Minibinder variants against a guanylate kinase-like domain-containing protein

The binder covered a mixed surface on its target, a guanylate kinase-like domain-containing protein: strands offering nonpolar side chains and accessible backbone, bordered by acidic helices and the C-terminal tail. All structures were generated by modelling, and the effects on binding were predicted from those interfaces rather than measured.

Target sequence: MIYVLLGATCSGKTTALETLIRQGHQTVISYTSRPKRPNEIDGVDYHFVTQDYFEWLDESGLLVAKNSFRSAFGDIWSYAINSQDIKLFEDQIVITEPSGYSDLTEKYGSNNVVGIYLMTPYDVRLARGLNRKDNSDELLRRLAADERDFEGFELEVDYTIVSVDKDQVIEDILNIMNGDIK

Starting binder: MTLEEFEDLADNVEDYSKVTNTEISRVFNLFLRFAKEVWRDPGNEKALEAMQKILPFLGAVAEASPNSLKAVATFELAQEFLGRVLAIIEKANQ

Modelled complex:
């Protein structure tokens, strides 16, 4: 089963995935052409590749849940899942954007893909971003973009969690994976 | 959670402040499941009735636990979704 965690900026989705990995749950390491940051580890945070290698994977039909955008410096940065890393007979937890969730559902079928939307109130997301000492103008811009990007998504996704307590979010995800919230 | 399981929970609650966050999550996802049904079929009166039965429960939980961000945020979101559903029904009747 593919469990897809989705949520806006500061929804706690990354913290939830990291916690679940520490508990022994599997993820799928995505591919990116974005340069590795000093604190990131190749093969752990992402498979960091060149844009040319990314395009070769794509031309070979190996990529799903693709997304690309232009960096502040004009470079194209791409993200995708390699379909060879998907194991439908095992439980795997991934983070994607709504378009990536749709791409996974189209490729693998709705009976193999479960969307879990972490819905966090705007004020909670703002407070989390400010506590992380994010740039305030960039934070506000990203929060506004997220309001547009996730509008109505609750009606498209399989499950919605009101994400205000990280321990409760983990409990809710585990209950969904065990079938206890059906 | 089924509607029957919700009704059993609601009938047996003695103190709304004791409703757990897990129970709130289960009830909210049941509510959203009915909201999806009305969104897809605005004539689905049973699904709308289920939403209207569930919403007061979430309201009672939030009222009993005004310092619970989970309870308050869940009720506010449920109110917003019922409002959207009622607007869709109104449009469909024009």

The starting binder engaged mainly through its second and fourth helices. Its Phe28, Leu32, Leu77 and Phe81 lay over target Met119, Leu155, Thr160 and Val162, while its Thr22, Ser25 and Lys70 made polar contacts with the target helix bearing Gln168, Glu171 and Asp172. Each design below introduced substitutions into the parent, meaning the best binder up to that point.

The substitution p.Ser25Lys, in helix 2, was predicted to be neutral. Serine had hydrogen-bonded to target Asp172, whereas lysine found no stable partner despite its complementary charge. The binder shifted, so that its Asn21 and Thr22 lost contacts with the target helix while its Phe28 and Leu32 gained packing against target Met119. These changes may have cancelled out, and the parent was retained.

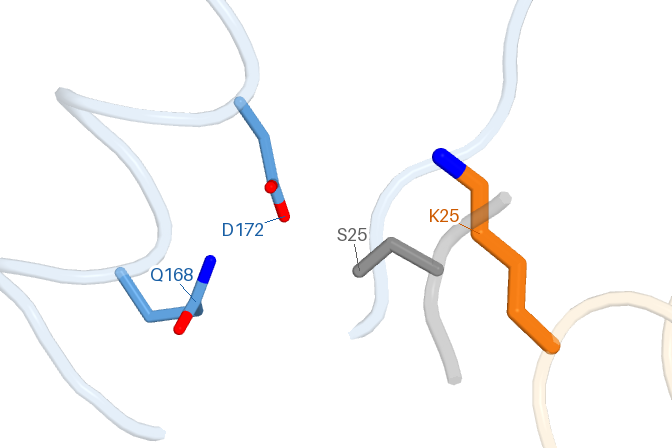
The p.Ser25Lys site, with the old side chain in gray, the new one in orange, and target Gln168 and Asp172 in blue. Throughout, dashed lines are the polar contacts of just the one model drawn; the description keeps to bonds found in a majority of the models.

Combining p.Lys36Trp in helix 2 with p.Thr74Phe in helix 4 decreased predicted affinity sharply. Binder Lys36 had rested against target Leu155 and hydrogen-bonded to the backbone of Val157, while binder Thr74 only grazed target Val162. The design could not be placed reliably on the target and was dropped. Either ring might have been too bulky, but there were no dependable contacts to show it.

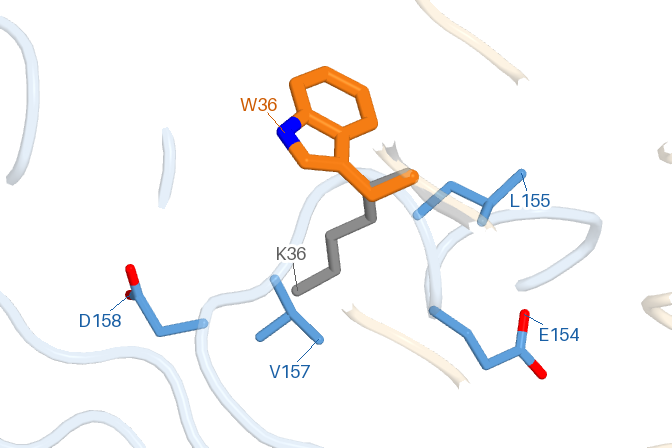
The p.Lys36Trp substitution, overlaid on the parent's pose, beside target Glu154, Leu155, Val157 and Asp158.

On its own, p.Lys36Tyr was predicted to be strongly deleterious. Again, no reliable binding arrangement emerged. One aromatic replacement was thus enough to unsettle the model, suggesting that the site beside target Leu155 accommodated a flexible chain much better than a rigid ring.

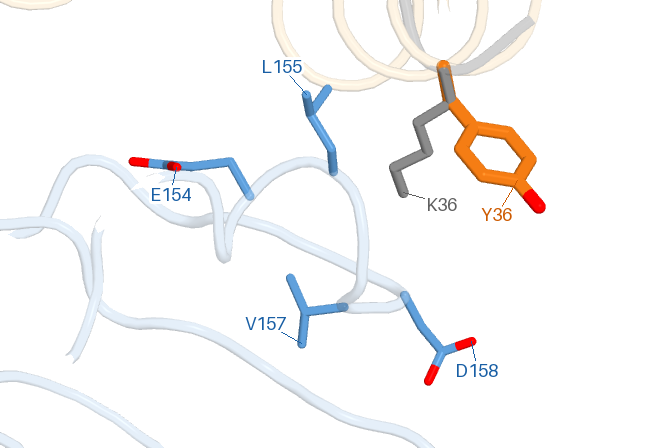
The p.Lys36Tyr substitution, overlaid on the parent's pose, near target Glu154, Leu155, Val157 and Asp158.

With p.Lys36Ala, predicted affinity was essentially unchanged. Alanine still touched target Leu155 but gave up the hydrogen bond to Val157, and several polar contacts rearranged elsewhere. The lysine's charge therefore seemed dispensable, which pointed to bulk or shape as the trouble with tyrosine. The starting binder remained the parent.

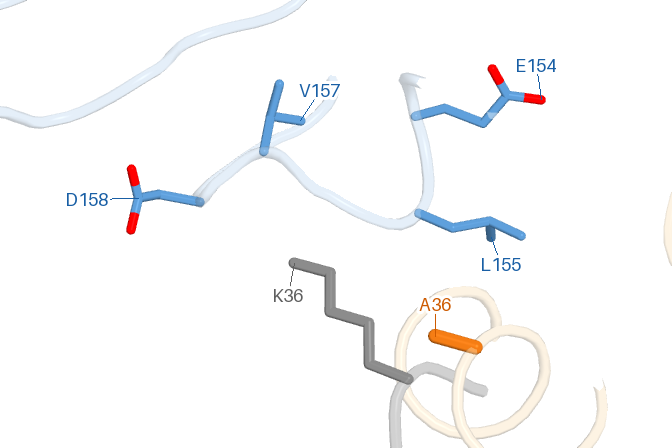
Binder p.Lys36Ala with target Glu154, Leu155, Val157 and Asp158.

Together, p.Arg26Lys in helix 2 and p.Lys70His in helix 4 had a large positive predicted effect. Arginine had only brushed the target's tail, whereas the new lysine packed against Ile181 there. Binder Lys70 had formed a salt bridge with target Asp172 and a hydrogen bond to the backbone of Val162; histidine gave these up and settled against target Gln168. Elsewhere, binder Arg33 bonded to the backbone of target Lys182, binder Ala73 met target Val164, and binder Arg84 paired with target Glu154. Better seating of both helices may explain the gain, although neither substitution was tested alone. Both were carried forward.

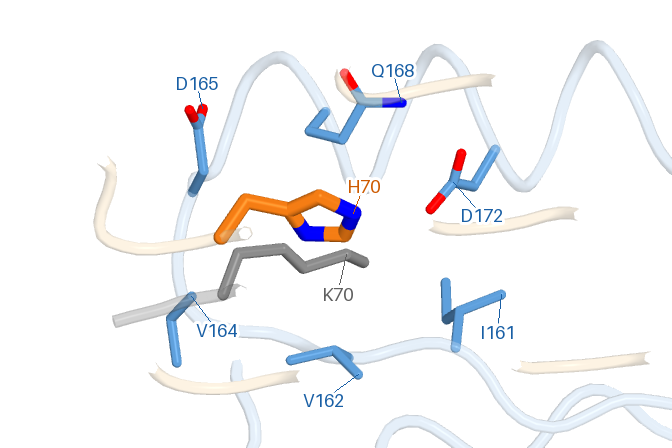
Binder p.Lys70His among target Val162, Val164, Gln168 and Asp172.

The pair p.Lys36Gly and p.Leu77Gly was expected to reduce affinity and was not kept. Binder position 36 lost most of its contact with target Leu155, and position 77, in helix 4, lost its packing across target Met119, Pro121 and Val162. Since alanine had been tolerated at 36, removal of the leucine was a plausible cause, but glycine could also have loosened either helix.

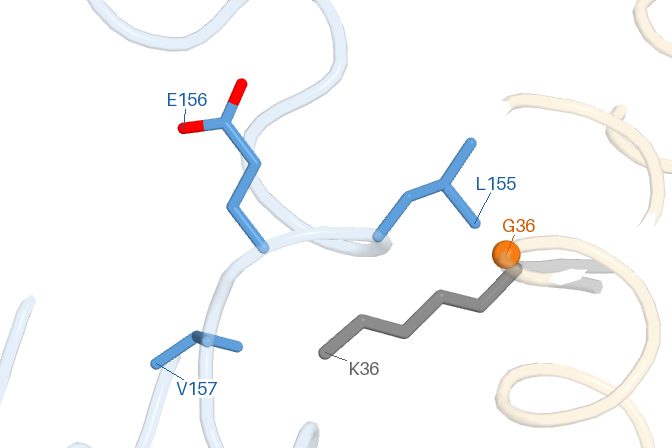
The p.Lys36Gly site next to target Leu155, Glu156 and Val157.

In helix 2, p.Leu32Glu was predicted to be beneficial. Leucine had simply rested on target Thr160. Glutamate preserved that packing and added hydrogen bonds to the threonine's side chain and backbone, while binder Asn29 lost its own bond to that backbone. A polar group apparently suited this stretch of strand, even on an acidic surface, and the design became the parent.

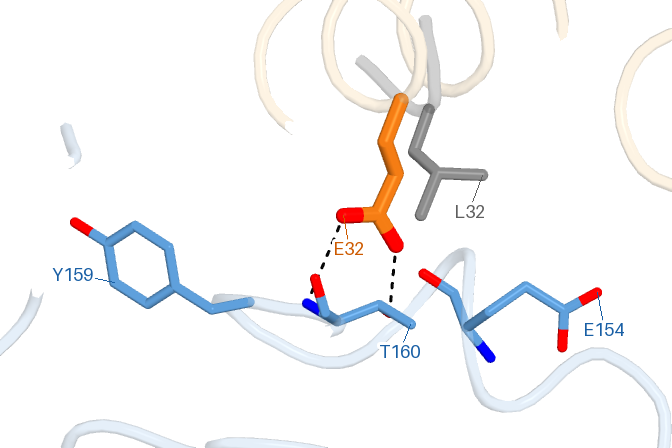
Binder p.Leu32Glu alongside target Glu154, Tyr159 and Thr160.

The predicted effect of p.Arg84Lys, in helix 4, was neutral. Lysine maintained the salt bridge that arginine had made with target Glu154, so either positive side chain seemed adequate. The parent kept its arginine.

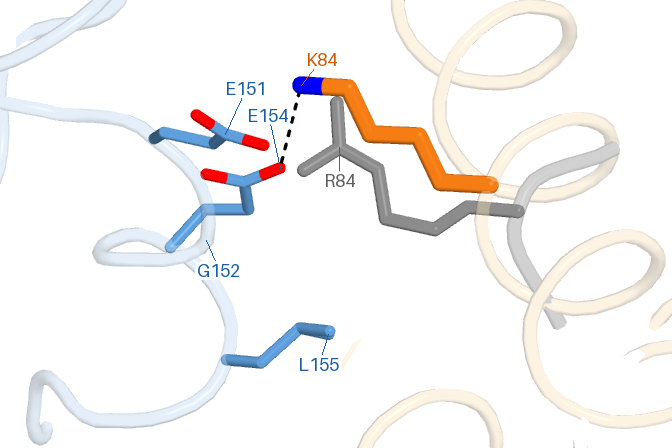
The p.Arg84Lys site with target Glu151, Gly152, Glu154 and Leu155.

Predicted affinity increased when p.Trp39Lys in helix 2 was combined with p.Phe81Thr in helix 4. Lysine retained the tryptophan's contact with target Leu155 and added a salt bridge to Glu156. Threonine gave up the phenylalanine's packing on target Met119 but stayed against Glu154 and hydrogen-bonded to it. Polar partners probably suited this acidic edge better than aromatic rings, though the separate contributions were unresolved. The gain came even as binder Glu32 lost its hold on target Thr160 and approached the like charge of Glu154. Both substitutions entered the parent.

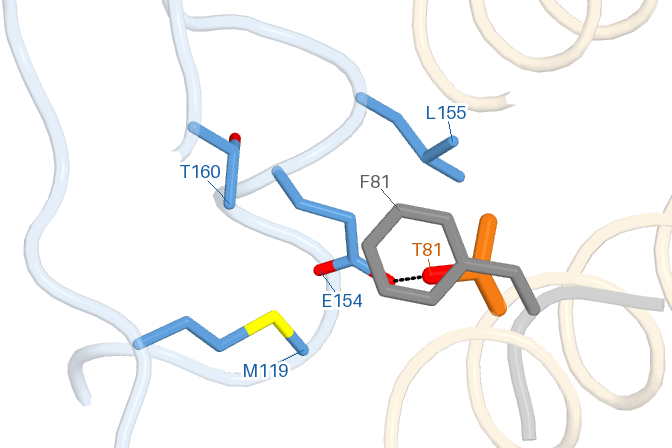
Binder p.Phe81Thr with target Met119, Glu154, Leu155 and Thr160.

Introducing p.Lys39His left predicted affinity about where it was, and the parent stood. Histidine stayed against target Leu155 without the salt bridge to Glu156. That bridge alone was therefore unlikely to account for the preceding gain.

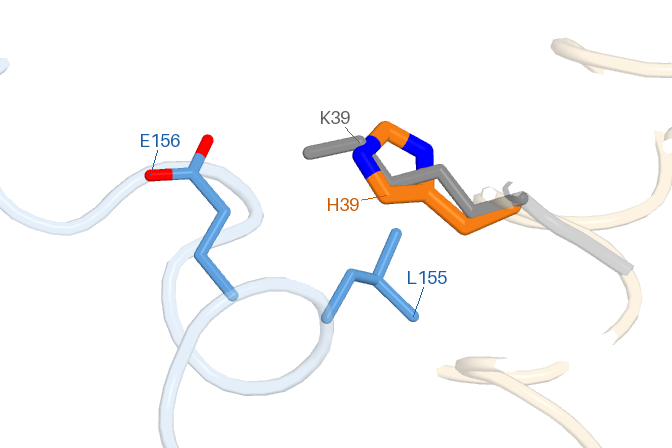
The p.Lys39His site beside target Leu155 and Glu156.

A design carrying p.Arg33Leu in helix 2 and p.Thr81Met in helix 4 had a negative predicted effect. Leucine could not reproduce the arginine's hydrogen bond to the backbone of target Lys182, and methionine touched target Glu154 without the threonine's hydrogen bond. Binder Glu32 recovered its bonds to target Thr160, but this evidently did not compensate. Either polar loss could have mattered, and neither substitution was kept.

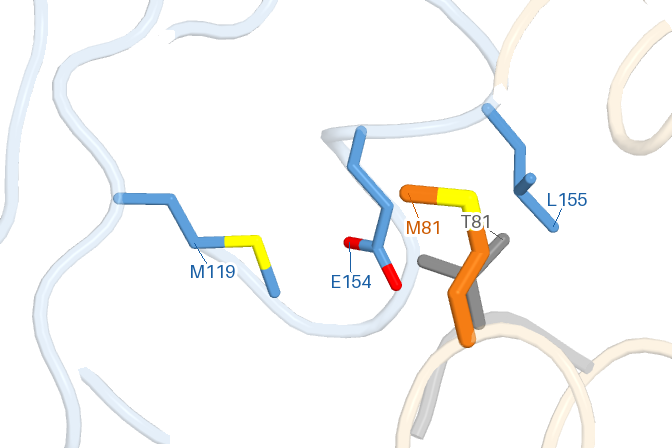
Binder p.Thr81Met near target Met119, Glu154 and Leu155.

The helix 2 substitutions p.Asn21Gly and p.Lys39Arg were jointly predicted to be neutral. Glycine surrendered most of the asparagine's contact with target Gln168. Arginine preserved both the packing on target Leu155 and the salt bridge to Glu156, and also lay against that glutamate. Both positions appeared tolerant, unless opposing effects had cancelled, and the parent was unchanged.

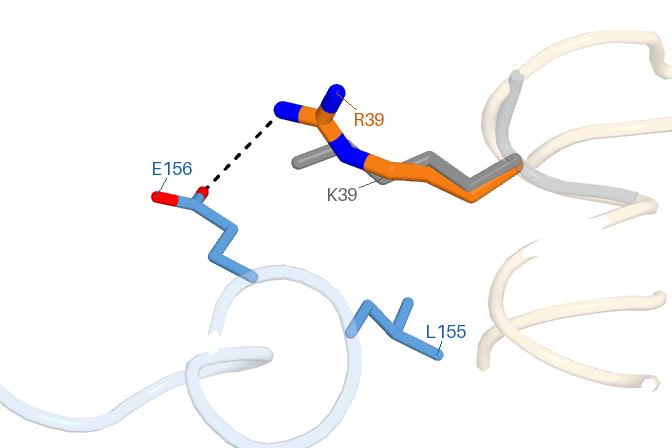
The p.Lys39Arg site with target Leu155 and Glu156.

No appreciable change in affinity was expected from p.Arg33Tyr, which was not adopted. Tyrosine made no lasting target contact, so the arginine's hydrogen bond and packing with target Lys182 seemed expendable. By inference, binder position 81 was the likelier source of the loss when p.Arg33Leu and p.Thr81Met were combined.

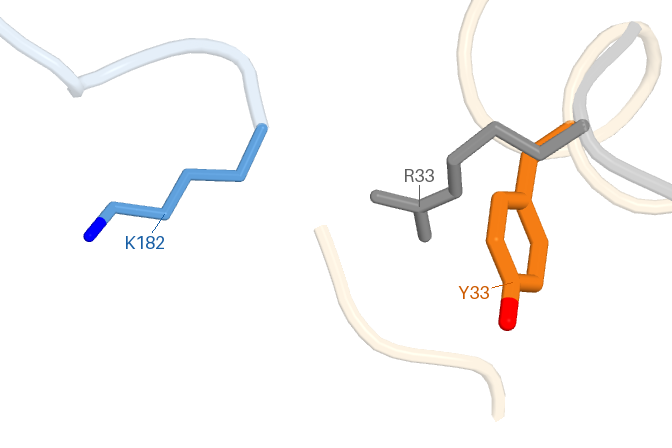
Binder p.Arg33Tyr and target Lys182.

Pairing p.Ala35Asn in helix 2 with p.Arg84Met in helix 4 was predicted to be highly deleterious. Binder position 35 made only glancing contact before and after. Methionine, however, lost the arginine's packing on target Gly152 and its salt bridge to Glu154, and a new bridge from binder Lys39 to that glutamate did not rescue the design. Given the earlier tolerance of lysine, this suggested a need for positive charge at 84, although the asparagine could have contributed. The pair was discarded.

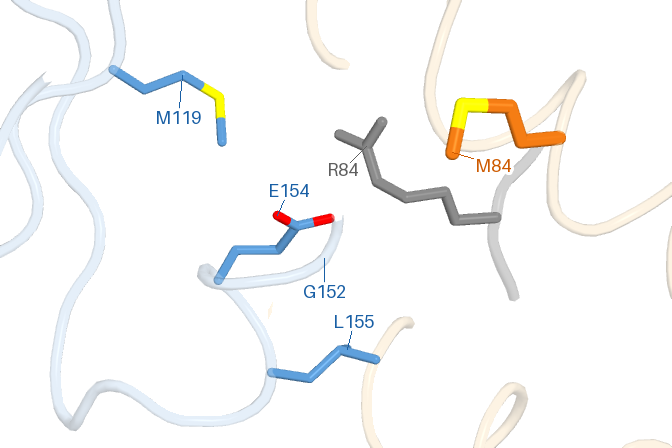
The p.Arg84Met site among target Met119, Gly152, Glu154 and Leu155.

With p.Asn21Lys and p.Ser25Asn, both in helix 2, predicted affinity decreased. Lysine exchanged packing on target Gln168 for a salt bridge to Asp165, while asparagine lost the serine's hydrogen bond to target Asp172. Binder Thr22, Phe28 and Asn29 also lost contacts. Because the serine's bond had been lost earlier without a net penalty, this wider loosening along the helix seemed the better explanation. The parent was retained.

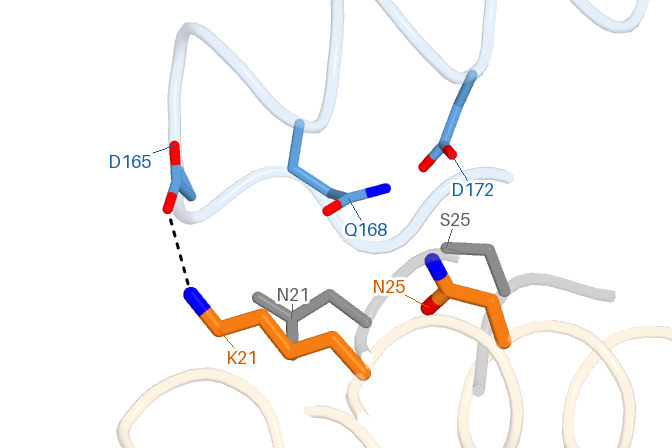
Binder p.Asn21Lys and p.Ser25Asn with target Asp165, Gln168 and Asp172.

The best design overall carried p.Arg26Lys, p.Leu32Glu, p.Trp39Lys, p.Lys70His and p.Phe81Thr. Its predicted affinity was far above that of the starting binder, and its interface was modelled with confidence.

Best design: MTLEEFEDLADNVEDYSKVTNTEISKVFNLFERFAKEVKRDPGNEKALEAMQKILPFLGAVAEASPNSLHAVATFELAQETLGRVLAIIEKANQ

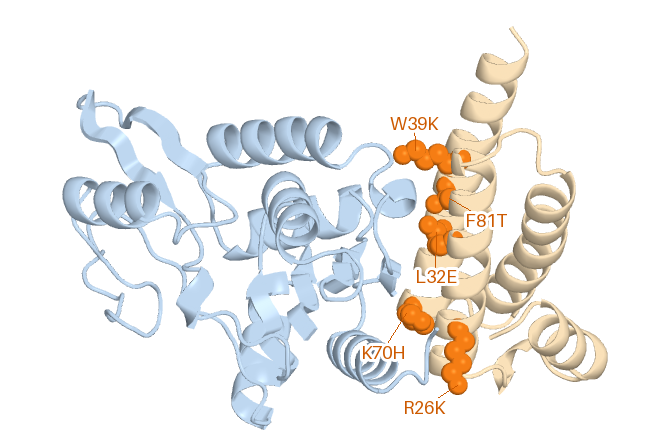
The whole complex, with the target in pale blue, the binder in pale orange, and side chains that differ from the start as orange spheres.

Overall, the predictions favored a nonpolar core with polar partners around it. Binder Phe28, Leu69, Ala73 and Leu77 covered target Met119, Pro121, Thr160, Val162 and Val164. At target Glu154, the preferred partners were a small hydrogen-bonding residue at binder position 81 and arginine or lysine at 84. Nearby, lysine, arginine or histidine served at binder position 39 against target Leu155. On the other side, binder Thr22 and Ser25 hydrogen-bonded to the target helix, and binder His70 and Lys26, favored as a pair, packed against target Gln168 and Ile181 respectively. Glutamate was preferred to leucine at binder position 32 when tested, although its bonds to target Thr160 did not persist in the best design.

The predictions argued most directly against an aromatic ring at binder position 36. From paired substitutions, they also cautioned against glycines at 36 and 77, methionine at 81 or 84, and lengthening the side chains at 21 and 25 together. Adding positive charge near this acidic surface was not sufficient: a new salt bridge could accompany lower predicted affinity when neighboring contacts were lost.